# A minibinder against a Burkholderiaceae flavodoxin

The target is a flavodoxin from Burkholderiaceae, a member of a family of small electron-carrying proteins. The site spans an exposed strand edge, the helices beside it and several loops, and the binder is a 63-residue miniprotein.

Target sequence: MAENLVIFYSRTGTTRQAAEMLGSRLGWRVVELRDAVSRAGWWGDLRCVLDNRLGRKVGYRYDGPPLDTCGSVVVMAPVWVEHLAAPMRSFLQDQSSYKGPLAAIAVMAARGGFRAAEEVATAMGRPPHPAMVLLQQQVTTGEAKADLDEFARILQRDPRAGDAAPRSAWLSPNEA

Starting binder: GVSFEIRKVPGLNYWSVAAVRSDEDSERSTAMIKFFPADPDGDEIAEESLDELDAWIEYYRSR

Predicted structure:
Amino acid sequence: MAENLVIFYSRTGTTRQAAEMLGSRLGWRVVELRDAVSRAGWWGDLRCVLDNRLGRKVGYRYDGPPLDTCGSVVVMAPVWVEHLAAPMRSFLQDQSSYKGPLAAIAVMAARGGFRAAEEVATAMGRPPHPAMVLLQQQVTTGEAKADLDEFARILQRDPRAGDAAPRSAWLSPNEA
Amino acid sequence: GVSFEIRKVPGLNYWSVAAVRSDEDSERSTAMIKFFPADPDGDEIAEESLDELDAWIEYYRSR
Repeated sequence: MAENLVIFYSRTGTTRQAAEMLGSRLGWRVVELRDAVSRAGWWGDLRCVLDNRLGRKVGYRYDGPPLDTCGSVVVMAPVWVEHLAAPMRSFLQDQSSYKGPLAAIAVMAARGGFRAAEEVATAMGRPPHPAMVLLQQQVTTGEAKADLDEFARILQRDPRAGDAAPRSAWLSPNEA
Repeated sequence: GVSFEIRKVPGLNYWSVAAVRSDEDSERSTAMIKFFPADPDGDEIAEESLDELDAWIEYYRSR
């Protein structure tokens, strides 16, 4: 049976917290994408800003299995300066040959999550299904649990490239 | 409630549609996002995707 992955990048731990919650809910292997260069401290802050502002490919370390041996993949990363964090963007650009089910979560402080989710699609040359944006504060307070549970239910019902509505929503003639 | 935002995806022939849920006491929001193919010129969501778009919107509107 092919292995399913939650692959996350986290600089300060918030995205790691969300990824561990999701991985536990799904029973999927959680793999950390790590920095190739230090991003700690004041110089690390500057490096993050510049890497995202300039859009350049950056180094990363990935110790997980080759994605072409995997079933389904969720990628999770923070938003830096209104863009997907450069290590995750760079990883995804190297994974364009992966054609399996792909889903994405962006974790933002305040804004830029919509654009970051679109950047997953651009890096892979195809859209993720489903995609979700979470606020950092909701992750740290535990409020994001309900959203992560719903995301997991969607993945478990429909792991294909379509984030099709559940049959109950299709039958919602009572909506109107 | 739930509001919907639509954007053309830069560099791909897709539109992104976000179902944005906001709470009452803040500007905080989370979103579910689904991507739909664009027509060949990129000006509109592809006609063959409109039924799926409608179903997806109704699903999140009804929640």

All structures and outcomes here are computed, and none comes from measurement.

In the starting design, which is the first lead, the binder's third strand pairs with the target's strand at A131 and V133. The binder's sheet lies against the target helix bearing F114 and E118.

## A to M at position 18, A to L at position 31

This variant underperforms the current lead in silico. Binder M18 meets target F114 as alanine did, and L31 adds side-chain contact with target V133 while keeping its backbone hydrogen bond. Contacts with target L134 and W170 disappear, so the added bulk may disturb the fit.

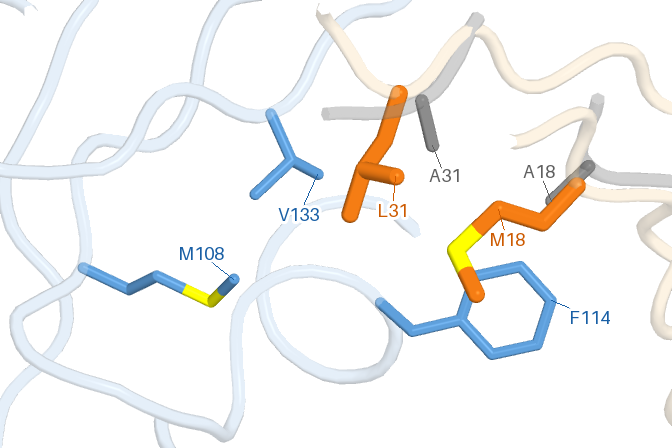
The binder's A to L at position 31 and A to M at position 18 near target M108, F114 and V133, with old side chains gray, new ones orange and target residues blue. These views use one predicted model apiece and draw its polar contacts as dashes; a bond that most other predictions lack is treated as absent in the text.

## E to K at position 5, Y to F at position 14

The model rates this pair about level with the current lead, which is kept. Binder K5 only grazes target F114, where glutamate rested against it, and the binder shifts. F14 still lies on target P127, suggesting that this contact needs no hydroxyl.

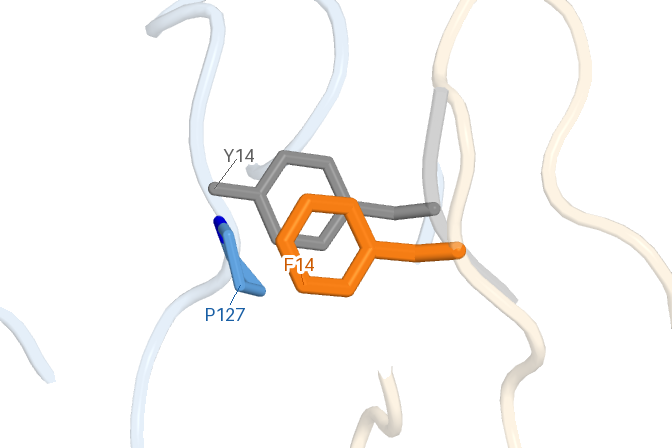
Y to F at binder position 14, beside target P127.

## Y to P at position 14, S to T at position 16

The variant is less likely to bind, by the model. Binder P14 loses the tyrosine's contact with target P127, and T16 loses the serine's hydrogen bond to target E118. The nearby binder loop also releases target T122 and G125. Proline suits strands poorly, but either edit could be responsible.

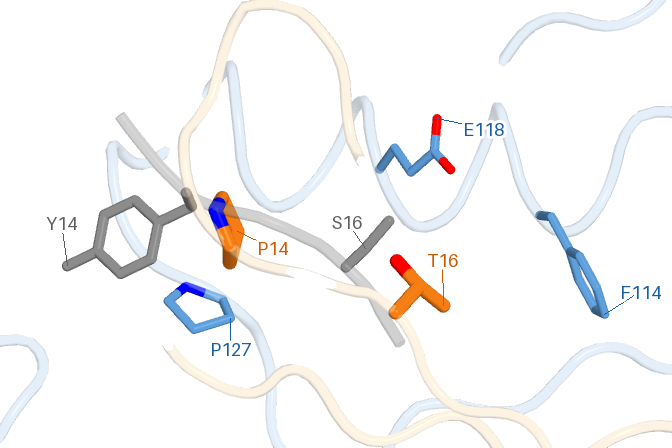
S to T at binder position 16 and Y to P at position 14, with target F114, E118 and P127.

## S to D at position 29, M to L at position 32

Together these edits are computed to be unfavorable. Binder L32 keeps methionine's contact with target M132 and adds I154, and new polar bonds form to target D147. The contacts do not explain the loss, although D29 places a charge near the nonpolar target residues M108 and L135.

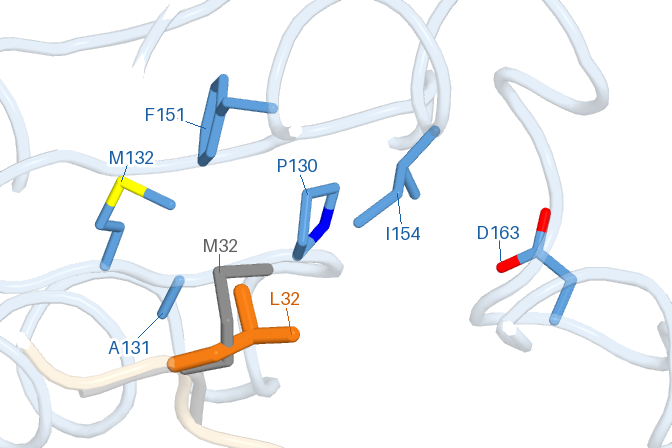
M to L at binder position 32, with target P130, M132, F151 and I154.

## R to F at position 7, Y to A at position 59

This variant is predicted to bind more weakly. Binder R7, on the first strand, formed a salt bridge with target E118, which phenylalanine cannot replace. On the binder's helix, A59 touches target P166 where tyrosine touched A169, and the binder changes position.

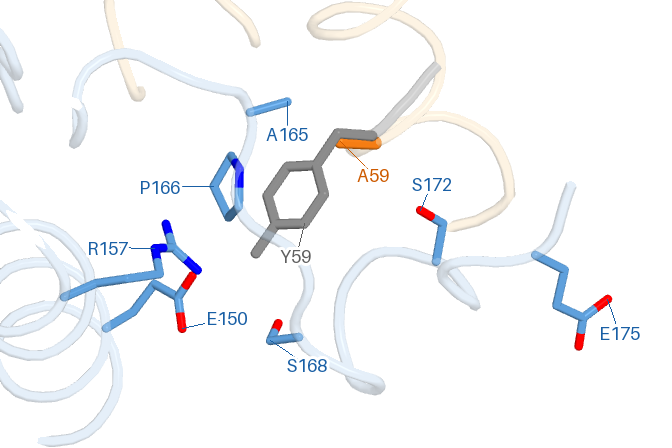
Y to A at binder position 59, with target residues including E150, A165 and P166.

## M to L at position 32, I to F at position 33

In silico, the pair underperforms. Binder L32 trades target M132 for I154. F33 keeps isoleucine's contacts with target F114 and A131 and reaches A117 and V133, while binder F35 loses target A121. The larger ring may crowd its neighbor, though the effects of the two edits cannot be separated.

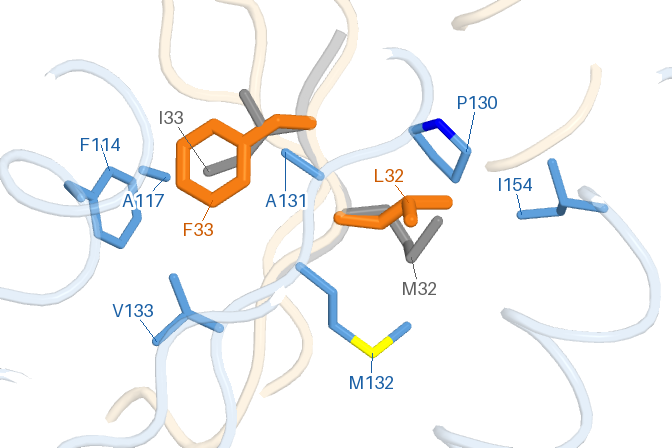
I to F at binder position 33 and M to L at position 32, with target F114, A131, M132 and I154.

## A to E at position 31, R to A at position 63

Binding becomes less likely, by the model. Binder E31 preserves the strand pairing but brings a carboxylate against nonpolar target V133. At the binder's end, A63 gives up a salt bridge to target E150, along with a like-charge approach to R153. The binder shifts, and either edit could contribute to the loss.

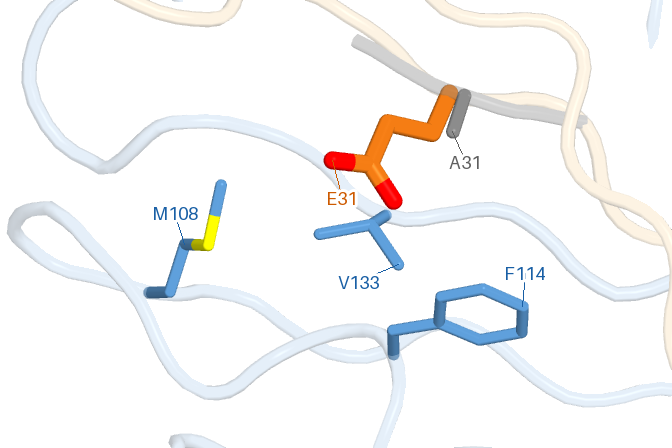
A to E at binder position 31, with target M108, F114 and V133.

## I to V at position 33

Predicted binding is essentially unchanged, and the edit is not carried forward. Binder V33 retains the contacts with target F114 and A131, including the backbone hydrogen bond. Both side chains are branched and suit a strand, and isoleucine's extra carbon appears dispensable.

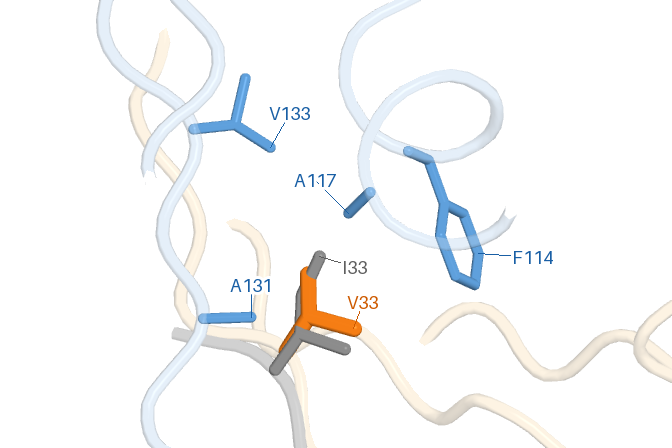
I to V at binder position 33, with target F114, A117, A131 and V133.

## F to W at position 35

This single edit is computed to be strongly unfavorable. Binder F35 sat among target E118, A121, P127 and P128. Tryptophan keeps the prolines but exchanges the other two for A117 and A131, and the binder loop spanning V9 to L12 loses contacts with target E118 and T122. The larger ring probably pries that loop away.

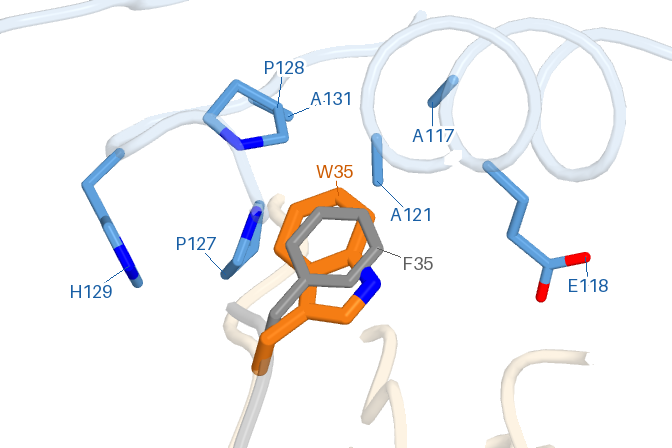
F to W at binder position 35, with target A117, E118, A121, P127 and P128.

## R to K at position 7, Y to F at position 59

Although both edits are conservative, the variant is predicted to bind more weakly. Binder K7 keeps the salt bridge to target E118, but F59 leaves target A169 and only brushes its surroundings. Binder V9 and L12 also lose contacts. Keeping the charge at position 7 is not enough in this combination.

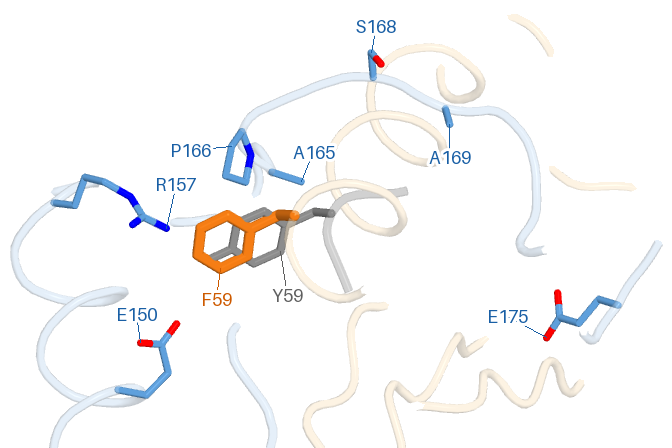
Y to F at binder position 59, with target E150, P166 and A169.

## K to H at position 34

The model sees no real difference, so the current lead stays. Binder K34, on the third strand, only skimmed the target, whereas histidine rests against target H129 and W170. The loss of contact between binder L12 and target T122 may offset that gain.

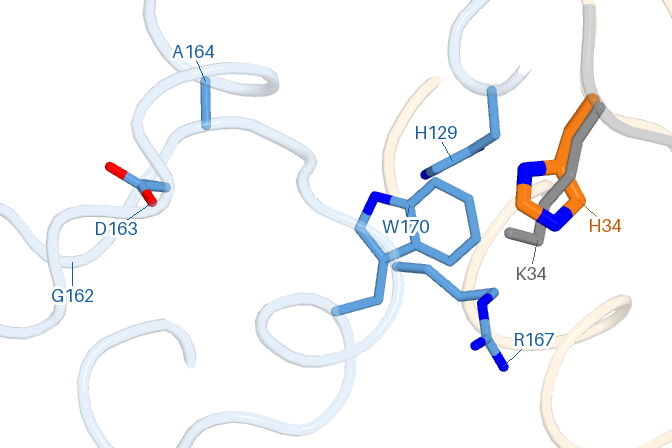
K to H at binder position 34, with target H129, D163 and W170.

## P to A at position 10, E to D at position 58

This variant performs much like the current lead in silico and is set aside. Binder A10 keeps the hydrogen bond to target T122, as expected for a bond made through the backbone. Position 58, on the binder's helix, has no lasting target contact with either acid.

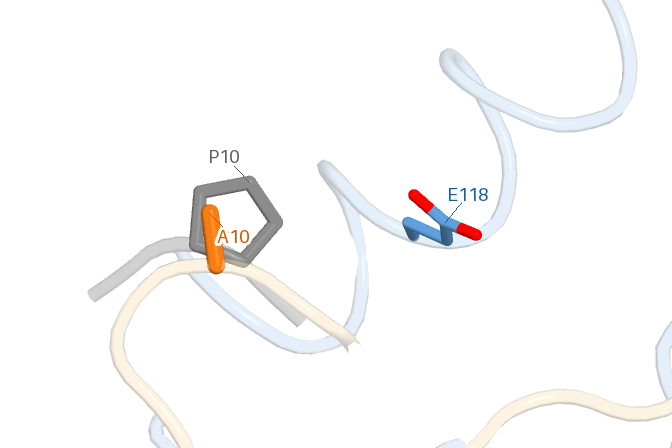
P to A at binder position 10, near target E118.

## R to W at position 7

With this edit the binder is less likely to bind, by the model. Tryptophan makes only glancing contact with target F114 and E118, and the salt bridge is gone. Arginine's pairing with E118 seems to be worth more than relief from the like charge of target R115.

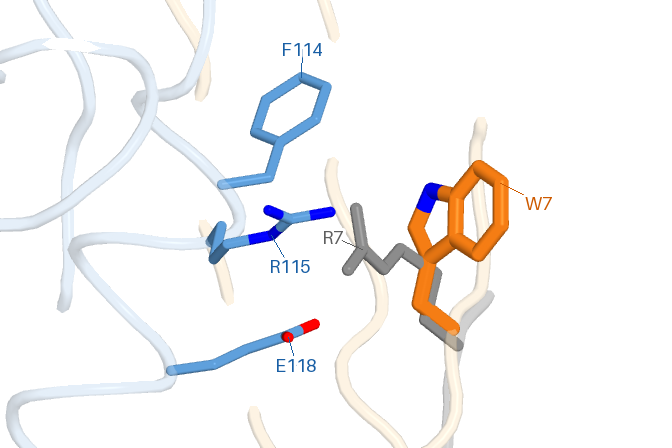
R to W at binder position 7, with target F114, R115 and E118.

## R to S at position 28, K to F at position 34

This variant outperforms in silico and becomes the current lead. Binder F34 settles on target P130, where lysine had only faint contacts nearby. S28 replaces a long loop side chain that engaged little. The binder shifts, and its M32 gains target P130 and I154. Better nonpolar packing is a plausible cause, but neither edit is tested alone.

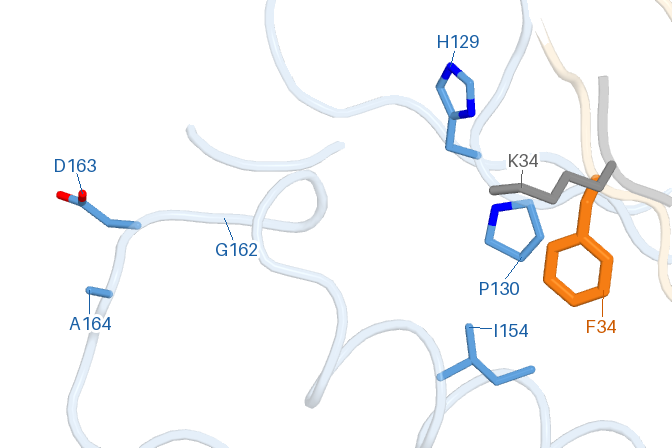
K to F at binder position 34, with target H129, P130 and I154.

## W to F at position 15, S to A at position 49

The pair is predicted to bind more tightly, and both edits join the current lead. Binder position 15, on the second strand, has no stable target contact before or after, and A49 merely brushes target W170. Binder L12 regains target T122, and T30 regains L134. The benefit may be indirect, through the binder's own packing or alanine's preference for helices.

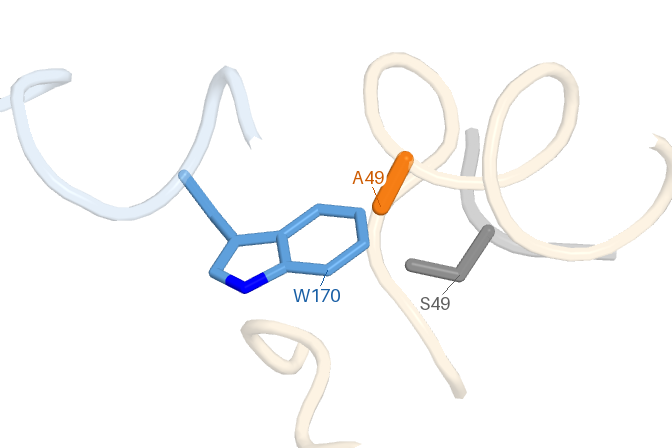
S to A at binder position 49, near target W170.

## R to F at position 7, A to N at position 18

This variant is predicted to bind far more weakly. Binder F7 loses arginine's contacts with target F114 and E118, while N18 puts a polar amide where alanine met F114. Hydrogen bonds from binder S16 to target E118 and from P10 to T122 also vanish, suggesting a general loosening along the target helix.

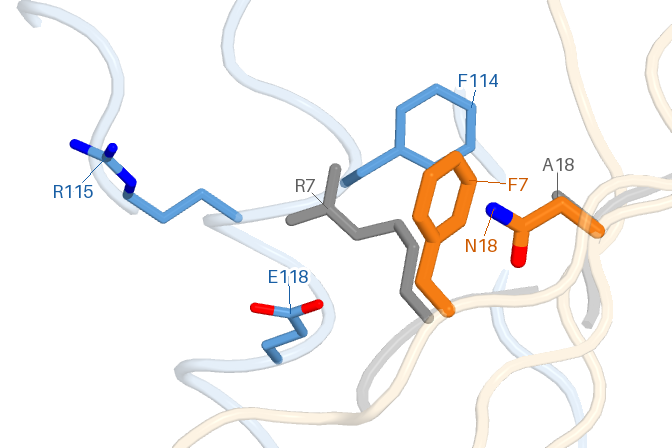
R to F at binder position 7 and A to N at position 18, with target F114, R115 and E118.

## S to R at position 28, S to D at position 29

These loop edits are computed to be unfavorable. The restored binder R28 gains contact with target A110, but D29 again sits near M108 and L135, and binder F36 and P37 lose target W170. Both variants containing D29 underperform, which hints that an acid fits poorly here without isolating the cause.

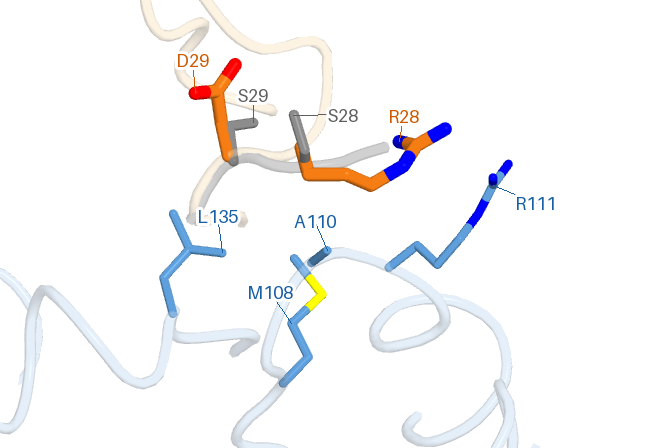
S to R at binder position 28 and S to D at position 29, with target M108, A110, R111 and L135.

## E to L at position 27, F to Y at position 35

The variant underperforms in silico. Binder L27 loses glutamate's faint contacts around target R111. Y35 keeps target P127 and P128 but moves from E118 toward H129 and A131. The binder's R7 salt bridge and P10 hydrogen bond both break. As with tryptophan, a side chain larger than phenylalanine may displace this part of the binder.

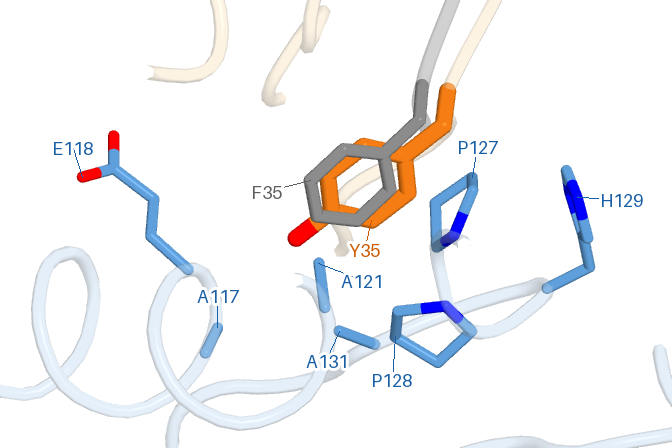
F to Y at binder position 35, with target E118, P127, P128, H129 and A131.

## T to P at position 30

This edit is computed to be favorable and is carried forward. Just before the binder's third strand, threonine touched target L134, whereas proline lies against L135 and Q138. Binder S28 now hydrogen-bonds to the backbone of target A110, E27 meets F114, and R21 forms a salt bridge with D147. Proline probably holds the loop in a shape that suits the site.

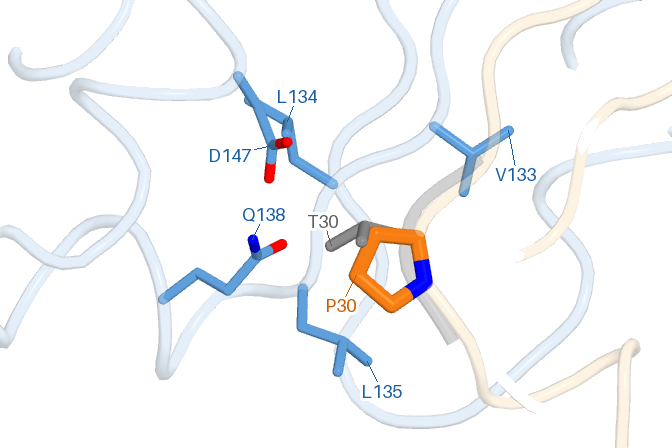
T to P at binder position 30, with target L134, L135, Q138 and D147.

## What this target wants from a binder

The best design is the lead after that edit. It carries F15, S28, P30, F34 and A49, has a confidently predicted interface, and far outperforms the start in silico.

Final binder: GVSFEIRKVPGLNYFSVAAVRSDEDSESSPAMIFFFPADPDGDEIAEEALDELDAWIEYYRSR

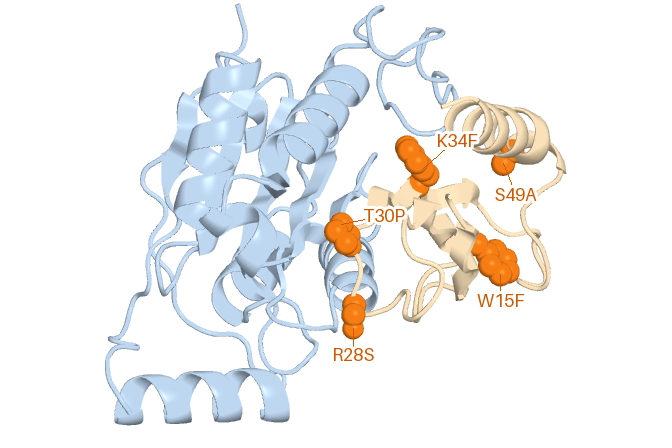
The final complex, with the target pale blue, the binder pale orange and side chains that differ from the start as orange spheres.

The predictions favor a binder strand whose positions 31 and 33 pair with the backbone of target V133 and A131. Alanine suits 31, isoleucine or valine suits 33, and methionine at 32 reaches target M132, F151 and I154. Phenylalanine fits at 34 against target P130, and at 35 against P127 and P128.

Along the target helix, they favor arginine at binder position 7 and serine at 16 to engage E118, alanine at 18 against F114, and an aromatic ring at 14 on neighboring P127. Proline at 30 is favored in its own right, while S28, F34, F15 and A49 are supported only as parts of pairs. Binder Y59 and R63 supply polar partners for target E150.

The predictions argue against aromatic residues at binder position 7 and larger rings at 35. With less certainty, because the edits came in pairs, they also disfavor larger residues at 18 and 31, proline at 14, aspartate at 29 and leucine at 32. Extra contact at an edited position counts for little in the model when established contacts elsewhere give way.